Varying a minibinder against a bacterial BrnT family toxin

The target is a BrnT family toxin: MVYQWDRDKATANLRKHGVDFADAVSVFSDDLAITVIDERFDEERLITIGMDAFGRILVVVYTWRSDEIRLISARKATRQEQKQYEEG

The starting minibinder is: SREARYEAILRSLLSLLGPLRSPGLRKAVIRVGDRTFEITPSTSEAEVAELAARLAESPLFVIFRIRQ

Predicted complex (target, then binder):
């Protein structure tokens, strides 16, 4: 799998949420992750709730660019989102 | 657009076919509202494309996960 992102968005995400996109991509190796497809707006976005390589449950927002994943944002899951991950 | 939605669903479903080969993981479960659909390691890419087209017609959230 190939991952891409805007450098300025990655910098802003790290500053805002404390999550490095380079680390966040490890959630895509979690077979237990939950993915939601949301198209209520102009752009099709996907949301994956999954465990990263550090044991954190993250919420990662992304789009498909051809066969590549383009990251938009990544943050730690709330307690409620963590419960959703555990109960799925 | 419907085409963008179809593409997102299709790509996501196709990305699941590799993990389905793992021991103990037998199917992907897809939920749209009250309806549930499944794909397995034996599901063809053509069948996945048909499912993606069907799911793209619904305005509801598509939720999927690999299950035993």
């Amino acid at each position: 799998m190939v991952y891409q992102w805007d450098r300025d968005k990655a910098t802003a995400n790290l500053r805002k949420h404390g999550v490095d996109f380079a680390d966040a991509v490890s959630v895509f190796s979690d077979d237990l992750a939950i993915t939601v497809i949301d198209e209520r707006f102009d752009e099709e976005r996907l949301i994956t709730i999954g465990m990263d390589a550090f044991g954190r449950i993250l919420v990662v927002v992304y789009t498909w660019r051809s066969d590549e994943i383009r990251l938009i944002s990544a943050r730690k899951a709330t307690r409620q989102e963590q419960k959703q991950y555990e109960e799925g | 657009s419907r085409e963008a939605r179809y593409e997102a669903i299709l790509r996501s479903l196709l990305s699941l076919l590799g993990p389905l080969r793992s021991p103990g993981l037998r199917k992907a479960v897809i939920r749209v509202g009250d309806r549930t659909f499944e794909i397995t390691p034996s599901t063809s890419e053509a069948e996945v494309a048909e499912l993606a087209a069907r799911l793209a017609e619904s305005p509801l959230f598509v939720i999927f996960r690999i299950r035993q």

Every structure and every effect on binding described here comes from computation, not from an experiment.

1. Binder Arg5, in the first helix, forms a salt bridge with target Glu39, while Phe64, in the third strand, pairs its backbone with target Thr35. Is changing arginine 5 to lysine and phenylalanine 64 to proline worth pursuing? No, predicted binding is worse. The variant cannot be placed reliably on the target. Proline lacks the amide hydrogen used in strand pairing, but either mutation could be responsible.

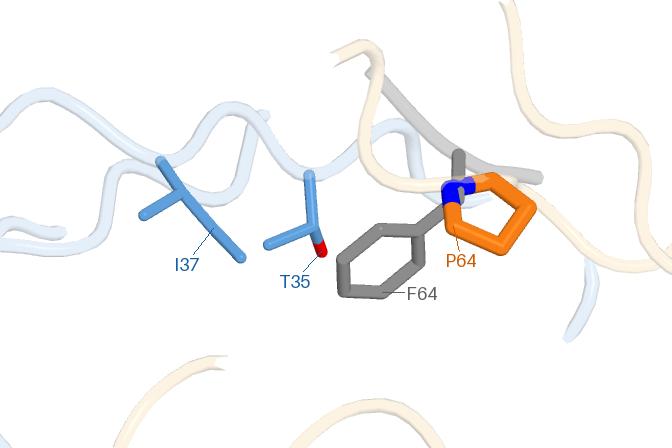
Phenylalanine 64 to proline, overlaid on the earlier pose, with the old side chain gray, the new one orange, and target Thr35 and Ile37 blue. Dashes in these pictures mark polar contacts in a single prediction; the text goes by what most predictions agree on, which may be fewer bonds.

2. Binder Leu16, in the helix, has no lasting target contact. Does leucine 16 to histidine hurt binding? Yes, predicted binding suffers. No dependable pose emerges, and the contacts offer no explanation; perhaps leucine supports the binder's own fold.

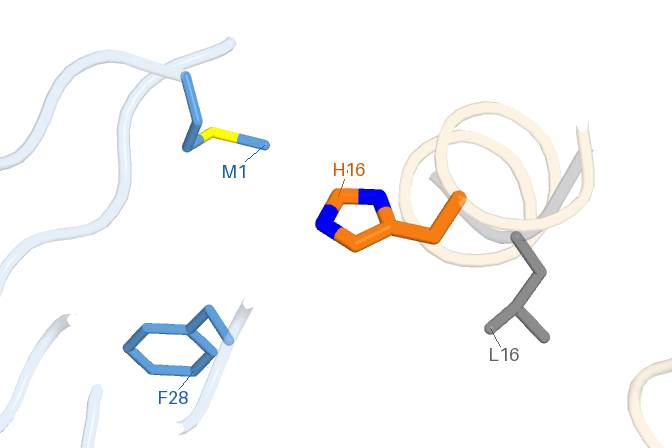
Leucine 16 to histidine, overlaid on the earlier pose near target Met1 and Phe28.

3. Binder Pro23, late in the helix, also lacks a steady partner. What happens to affinity with proline 23 to arginine? Predicted affinity rises, making this the running best. Arginine forms a salt bridge with target Asp31, so complementary charge probably helps.

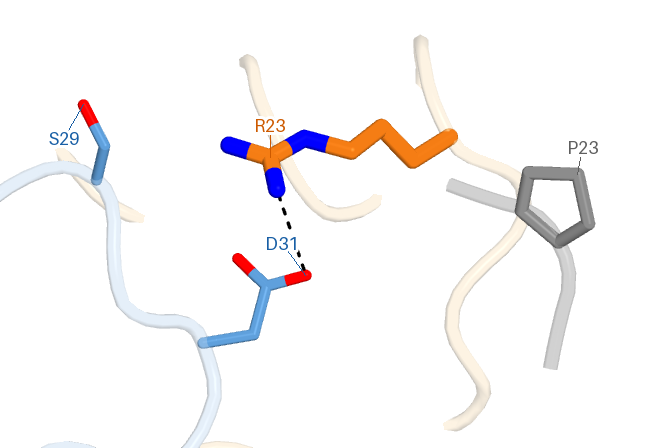
Proline 23 to arginine near target Ser29 and Asp31, with the old binder overlaid on the new pose.

4. Binder Phe61, in a loop, rests against target Val36. Does phenylalanine 61 to proline outperform the running best? No, it is predicted to underperform. Proline loses that contact and the binder shifts, with its Arg11 leaving target Trp64 and Ser66. New contacts along the helix apparently fail to compensate.

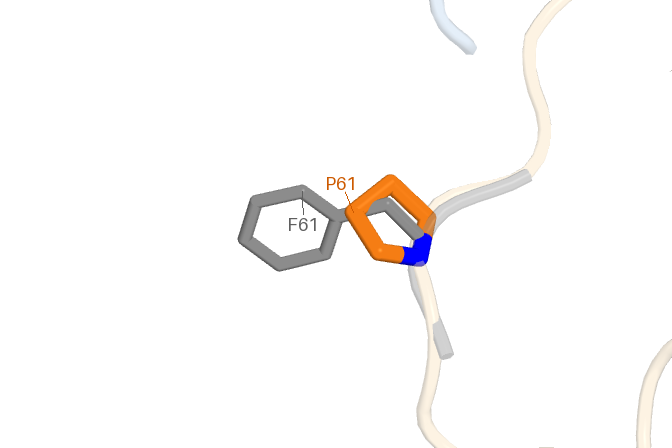
Phenylalanine 61 to proline, with the old binder overlaid on the new pose.

5. Binder Arg11 reaches from the helix to target Trp64 and hydrogen-bonds to the backbone of Ser66. What verdict does arginine 11 to lysine earn? Unfavorable: predicted binding drops sharply. No convincing complex forms. Lysine keeps the charge, suggesting that arginine's flat, hydrogen-bonding tip is what matters.

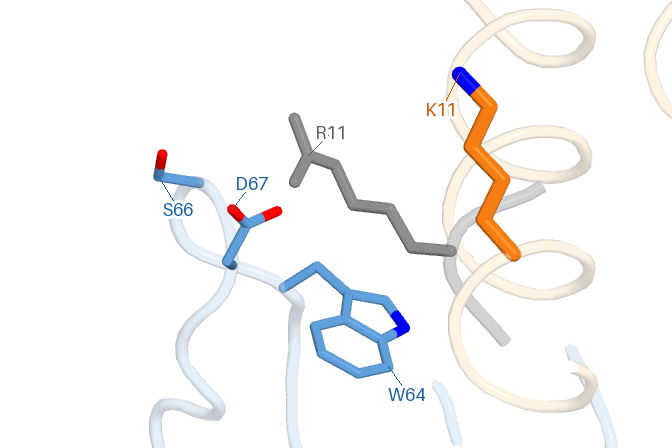
Arginine 11 to lysine, overlaid on the earlier pose near target Trp64, Ser66 and Asp67.

6. Binder Ile9, in the helix, lies against target Ile37. How does isoleucine 9 to tryptophan fare? Predicted binding is far weaker. The pose becomes uncertain, possibly because the bulky ring cannot fit where isoleucine sits.

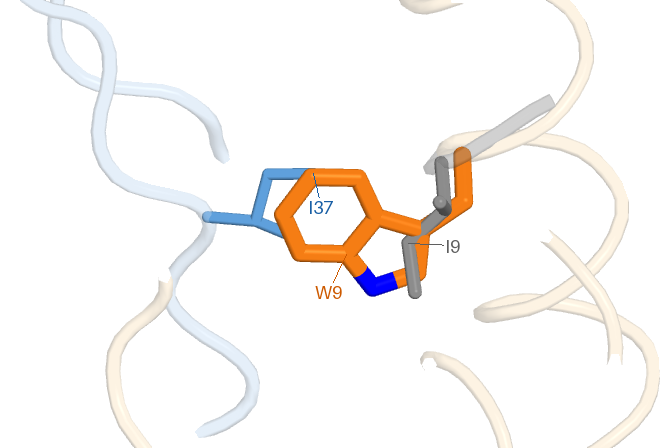
Isoleucine 9 to tryptophan, overlaid on the earlier pose near target Ile37.

7. Binder Ser15, in the helix, touches target Trp64. Is serine 15 to phenylalanine worth pursuing? Yes, predicted binding is far better, and the mutation carries forward. The ring reaches target Met1 and Phe28 as well as Trp64, likely covering a hydrophobic patch that serine leaves exposed.

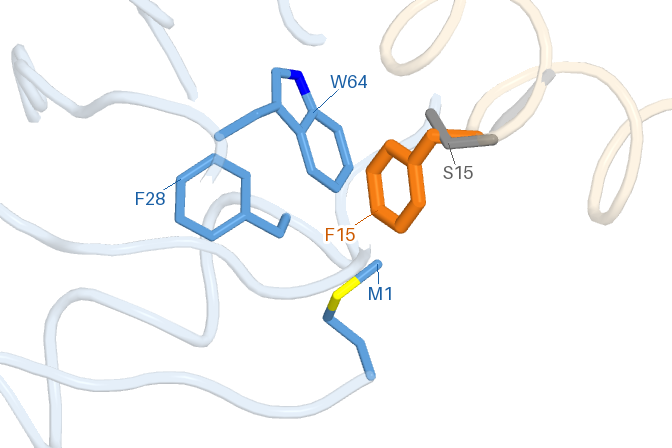
Serine 15 to phenylalanine, with target Met1, Phe28 and Trp64.

8. Binder Ser1, at the chain's tip, grazes target Glu39 and Glu44. Does serine 1 to alanine hurt? Yes, modelled binding weakens. Alanine only brushes target Glu44, and such faint contacts do not explain the loss.

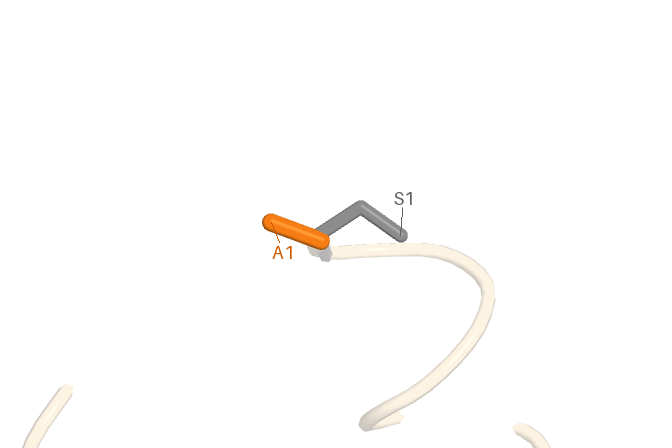
Serine 1 to alanine in close-up.

9. Binder Phe64 pairs with the backbone of target Thr35 and leans on Thr35 and Ile37. What does phenylalanine 64 to isoleucine do to affinity? Computed affinity rises, giving a new running best. The backbone bond survives without the ring's packing, while binder Ala8 meets target Leu46 and binder Val62 meets target Ile37. A smaller, strand-favoring residue may let these neighbors settle closer.

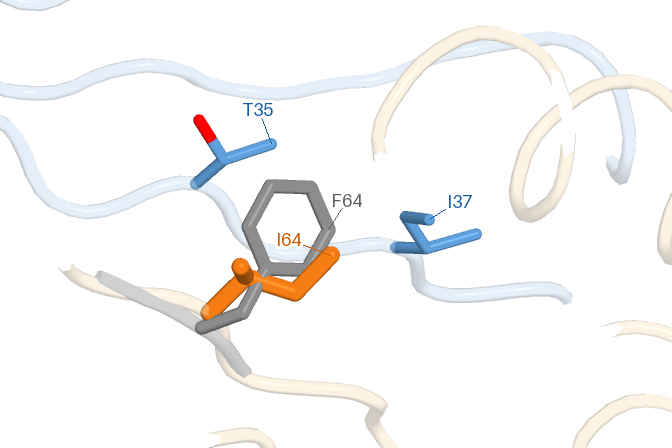
Phenylalanine 64 to isoleucine, with target Thr35 and Ile37.

10. Binder Pro19, in the helix, makes no consistent target contact. Does proline 19 to lysine beat the running best? No, predicted binding is on par, so proline stays. Lysine hydrogen-bonds to the target backbone at Phe28 and Asp30 and forms a salt bridge with Asp31. Losses elsewhere, including the bond from binder Arg65 to target Leu32, may offset this.

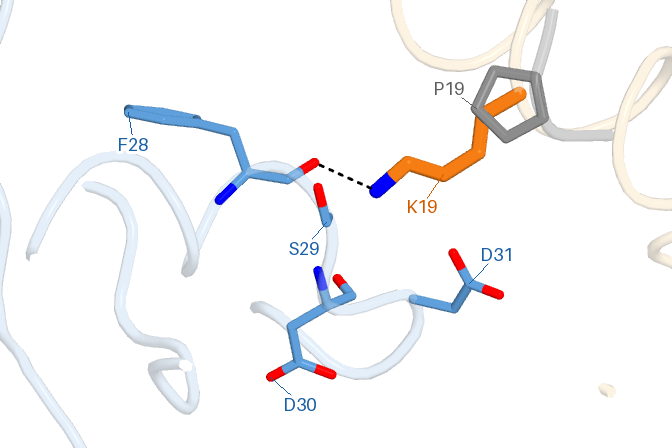
Proline 19 to lysine, with target Phe28, Ser29, Asp30 and Asp31.

11. Binder Arg67, in the third strand, hydrogen-bonds to the backbone of target Gly88. How should we judge arginine 67 to histidine? Unfavorably: predicted binding falls steeply. Histidine keeps no steady hold on the target, probably because it is too short.

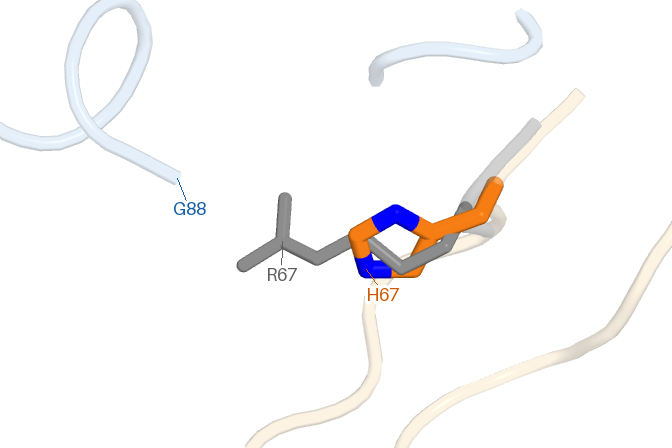
Arginine 67 to histidine, with target Gly88.

12. Binder Ile63, in the same strand, skims target Ile34, Thr35 and Val36. What is the verdict on isoleucine 63 to arginine? No real change is predicted, and isoleucine stays. Arginine lies against target Ile34 and Val36, its long stem perhaps standing in for isoleucine.

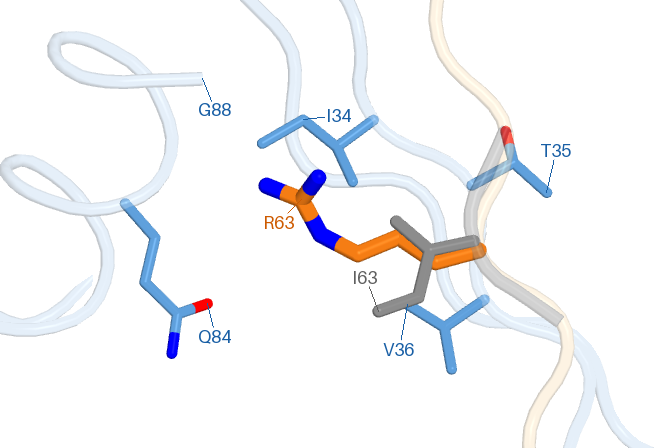
Isoleucine 63 to arginine, with target Ile34, Thr35, Val36, Gln84 and Gly88.

13. Binder Ser12, in the helix, hydrogen-bonds to target Trp64. Is serine 12 to tyrosine worth taking further? No, predicted binding is far worse. Tyrosine bonds to target Thr35 and touches Leu46 and Trp64, but binder Ala8 loses target Leu46 and binder Phe15 loses target Phe28. The ring may wedge the helix out of position.

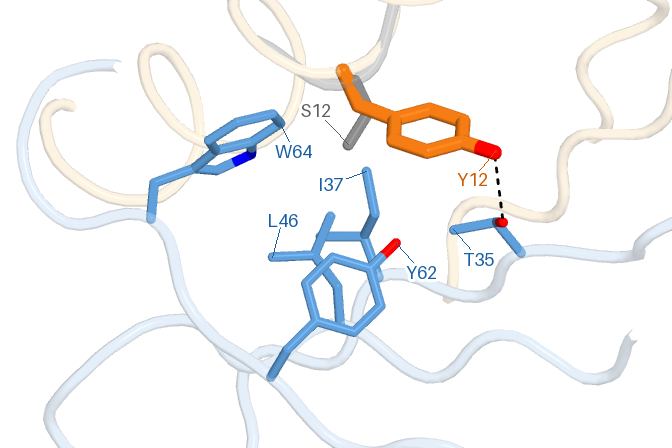
Serine 12 to tyrosine, with target Thr35, Ile37, Leu46, Tyr62 and Trp64.

14. Binder Arg11 now contacts target Trp64, Ser66 and Asp67. Does arginine 11 to serine harm binding? Yes, predicted binding suffers badly. Serine touches only target Trp64, and the bond to the Ser66 backbone disappears. As in round 5, arginine's reach and tip seem important.

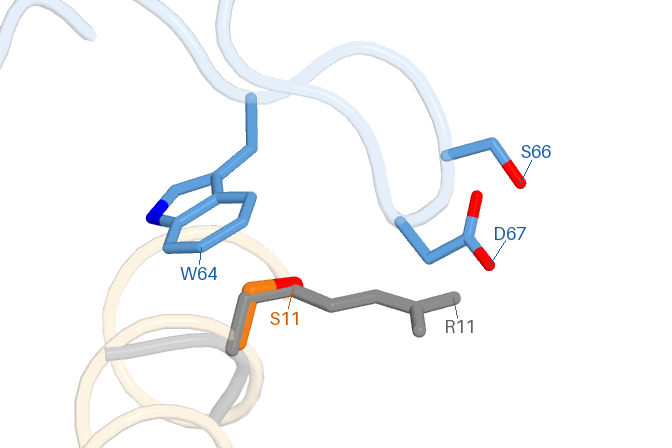
Arginine 11 to serine, with target Trp64, Ser66 and Asp67.

15. Binder Pro19 still lacks a partner, while Phe61 now touches target Val36, Asp38 and Arg40. What happens with proline 19 to lysine plus phenylalanine 61 to proline? Predicted affinity rises, and both mutations carry forward. Lys19 makes its round 10 contacts, and Pro61 rests on target Asp38. Neither helps alone in earlier rounds, though round 4 uses an older design. The effects seem to depend on context, in a way the contacts leave unexplained.

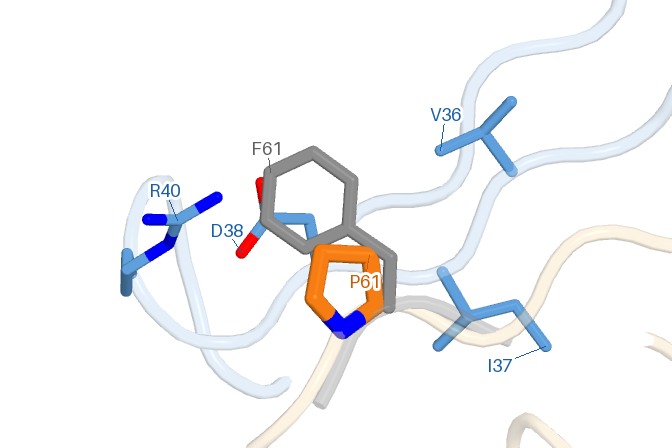
Phenylalanine 61 to proline, with target Val36, Ile37, Asp38 and Arg40.

16. Binder Ile64 holds target Thr35 through its backbone. Does isoleucine 64 to serine outperform the running best? No, predicted performance is level, so isoleucine remains. Serine keeps the backbone bond, suggesting that the gain in round 9 owes more to removing the ring than to isoleucine itself.

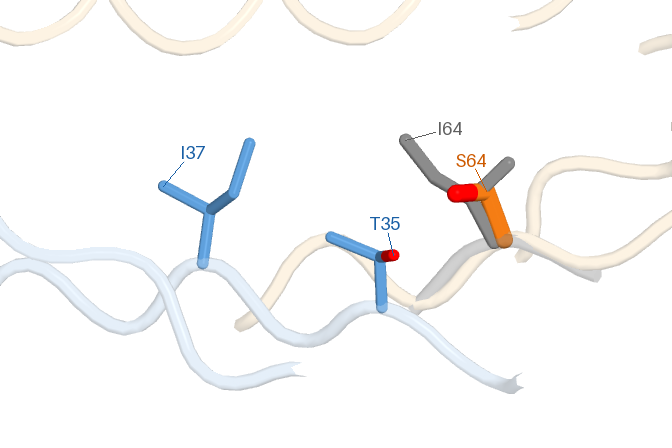
Isoleucine 64 to serine, with target Thr35 and Ile37.

17. Binder Ile66, in the third strand, sits against target Asp31. What verdict does isoleucine 66 to phenylalanine get? Unfavorable: predicted binding drops a long way. The contact persists, but binder Ala8 and Phe15 lose target Leu46 and Phe28, respectively. The extra bulk may disturb how the helix sits.

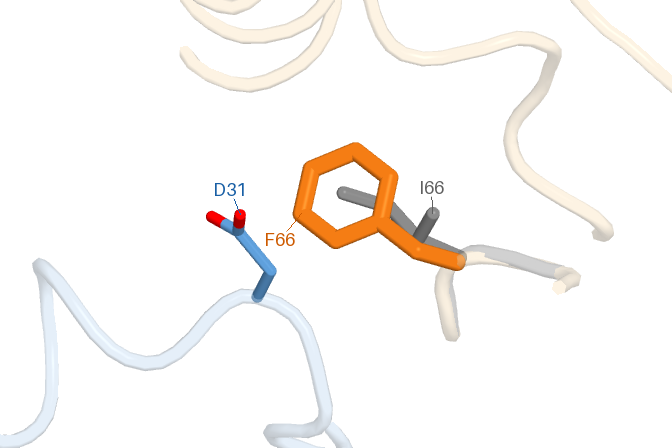
Isoleucine 66 to phenylalanine, with target Asp31.

18. Binder Ala8, in the helix, touches target Leu46, while binder Val62, in the third strand, pairs its backbone with target Ile37. How do alanine 8 to leucine and valine 62 to alanine fare together? Predicted binding is weaker. Leu8 adds contacts with target Ile37 and Glu44, and Ala62 keeps the pairing, but binder Lys19 loses its salt bridge to target Asp31. Neither mutation can be singled out.

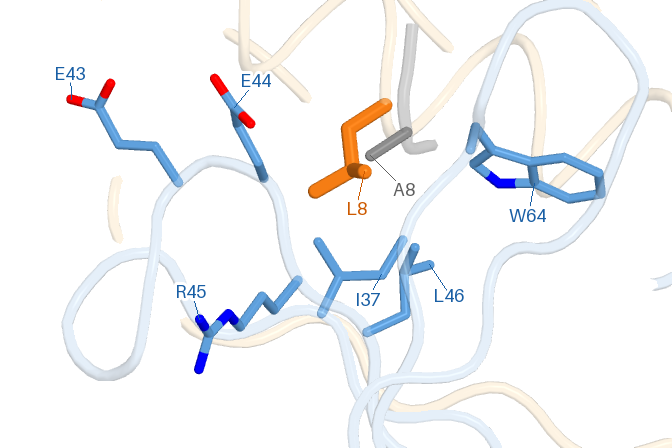
Alanine 8 to leucine, with target residues including Ile37, Glu44 and Leu46.

The overall best comes from round 15 and is predicted to bind far better than the start, with a confidently modelled interface. It carries Phe15, Lys19, Arg23, Pro61 and Ile64: SREARYEAILRSLLFLLGKLRSRGLRKAVIRVGDRTFEITPSTSEAEVAELAARLAESPLPVIIRIRQ

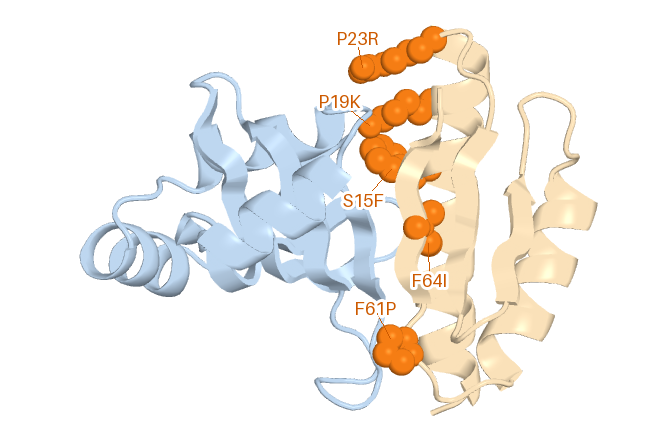
The final complex, with the target pale blue, the binder pale orange, and side chains that differ from the start as orange spheres.

What does this target want? The predictions favor a binder strand whose positions 62 and 64 pair backbones with target Ile37 and Thr35, with a modest side chain at 64. On the helix, they favor phenylalanine at 15 over target Met1, Phe28 and Trp64, and arginine at 11 reaching target Ser66. Positive charge near target Asp31 also suits: arginine at 23 helps alone, while lysine at 19 gives a gain only alongside proline at 61.

The predictions also favor keeping binder Ser1, Leu16 and Arg67, although the last two have no steady target contact in the final model. They argue against replacing binder Arg11, even with lysine, and against aromatic bulk at 9, 12, 64 and 66, where smaller side chains appear to let the two proteins fit closely.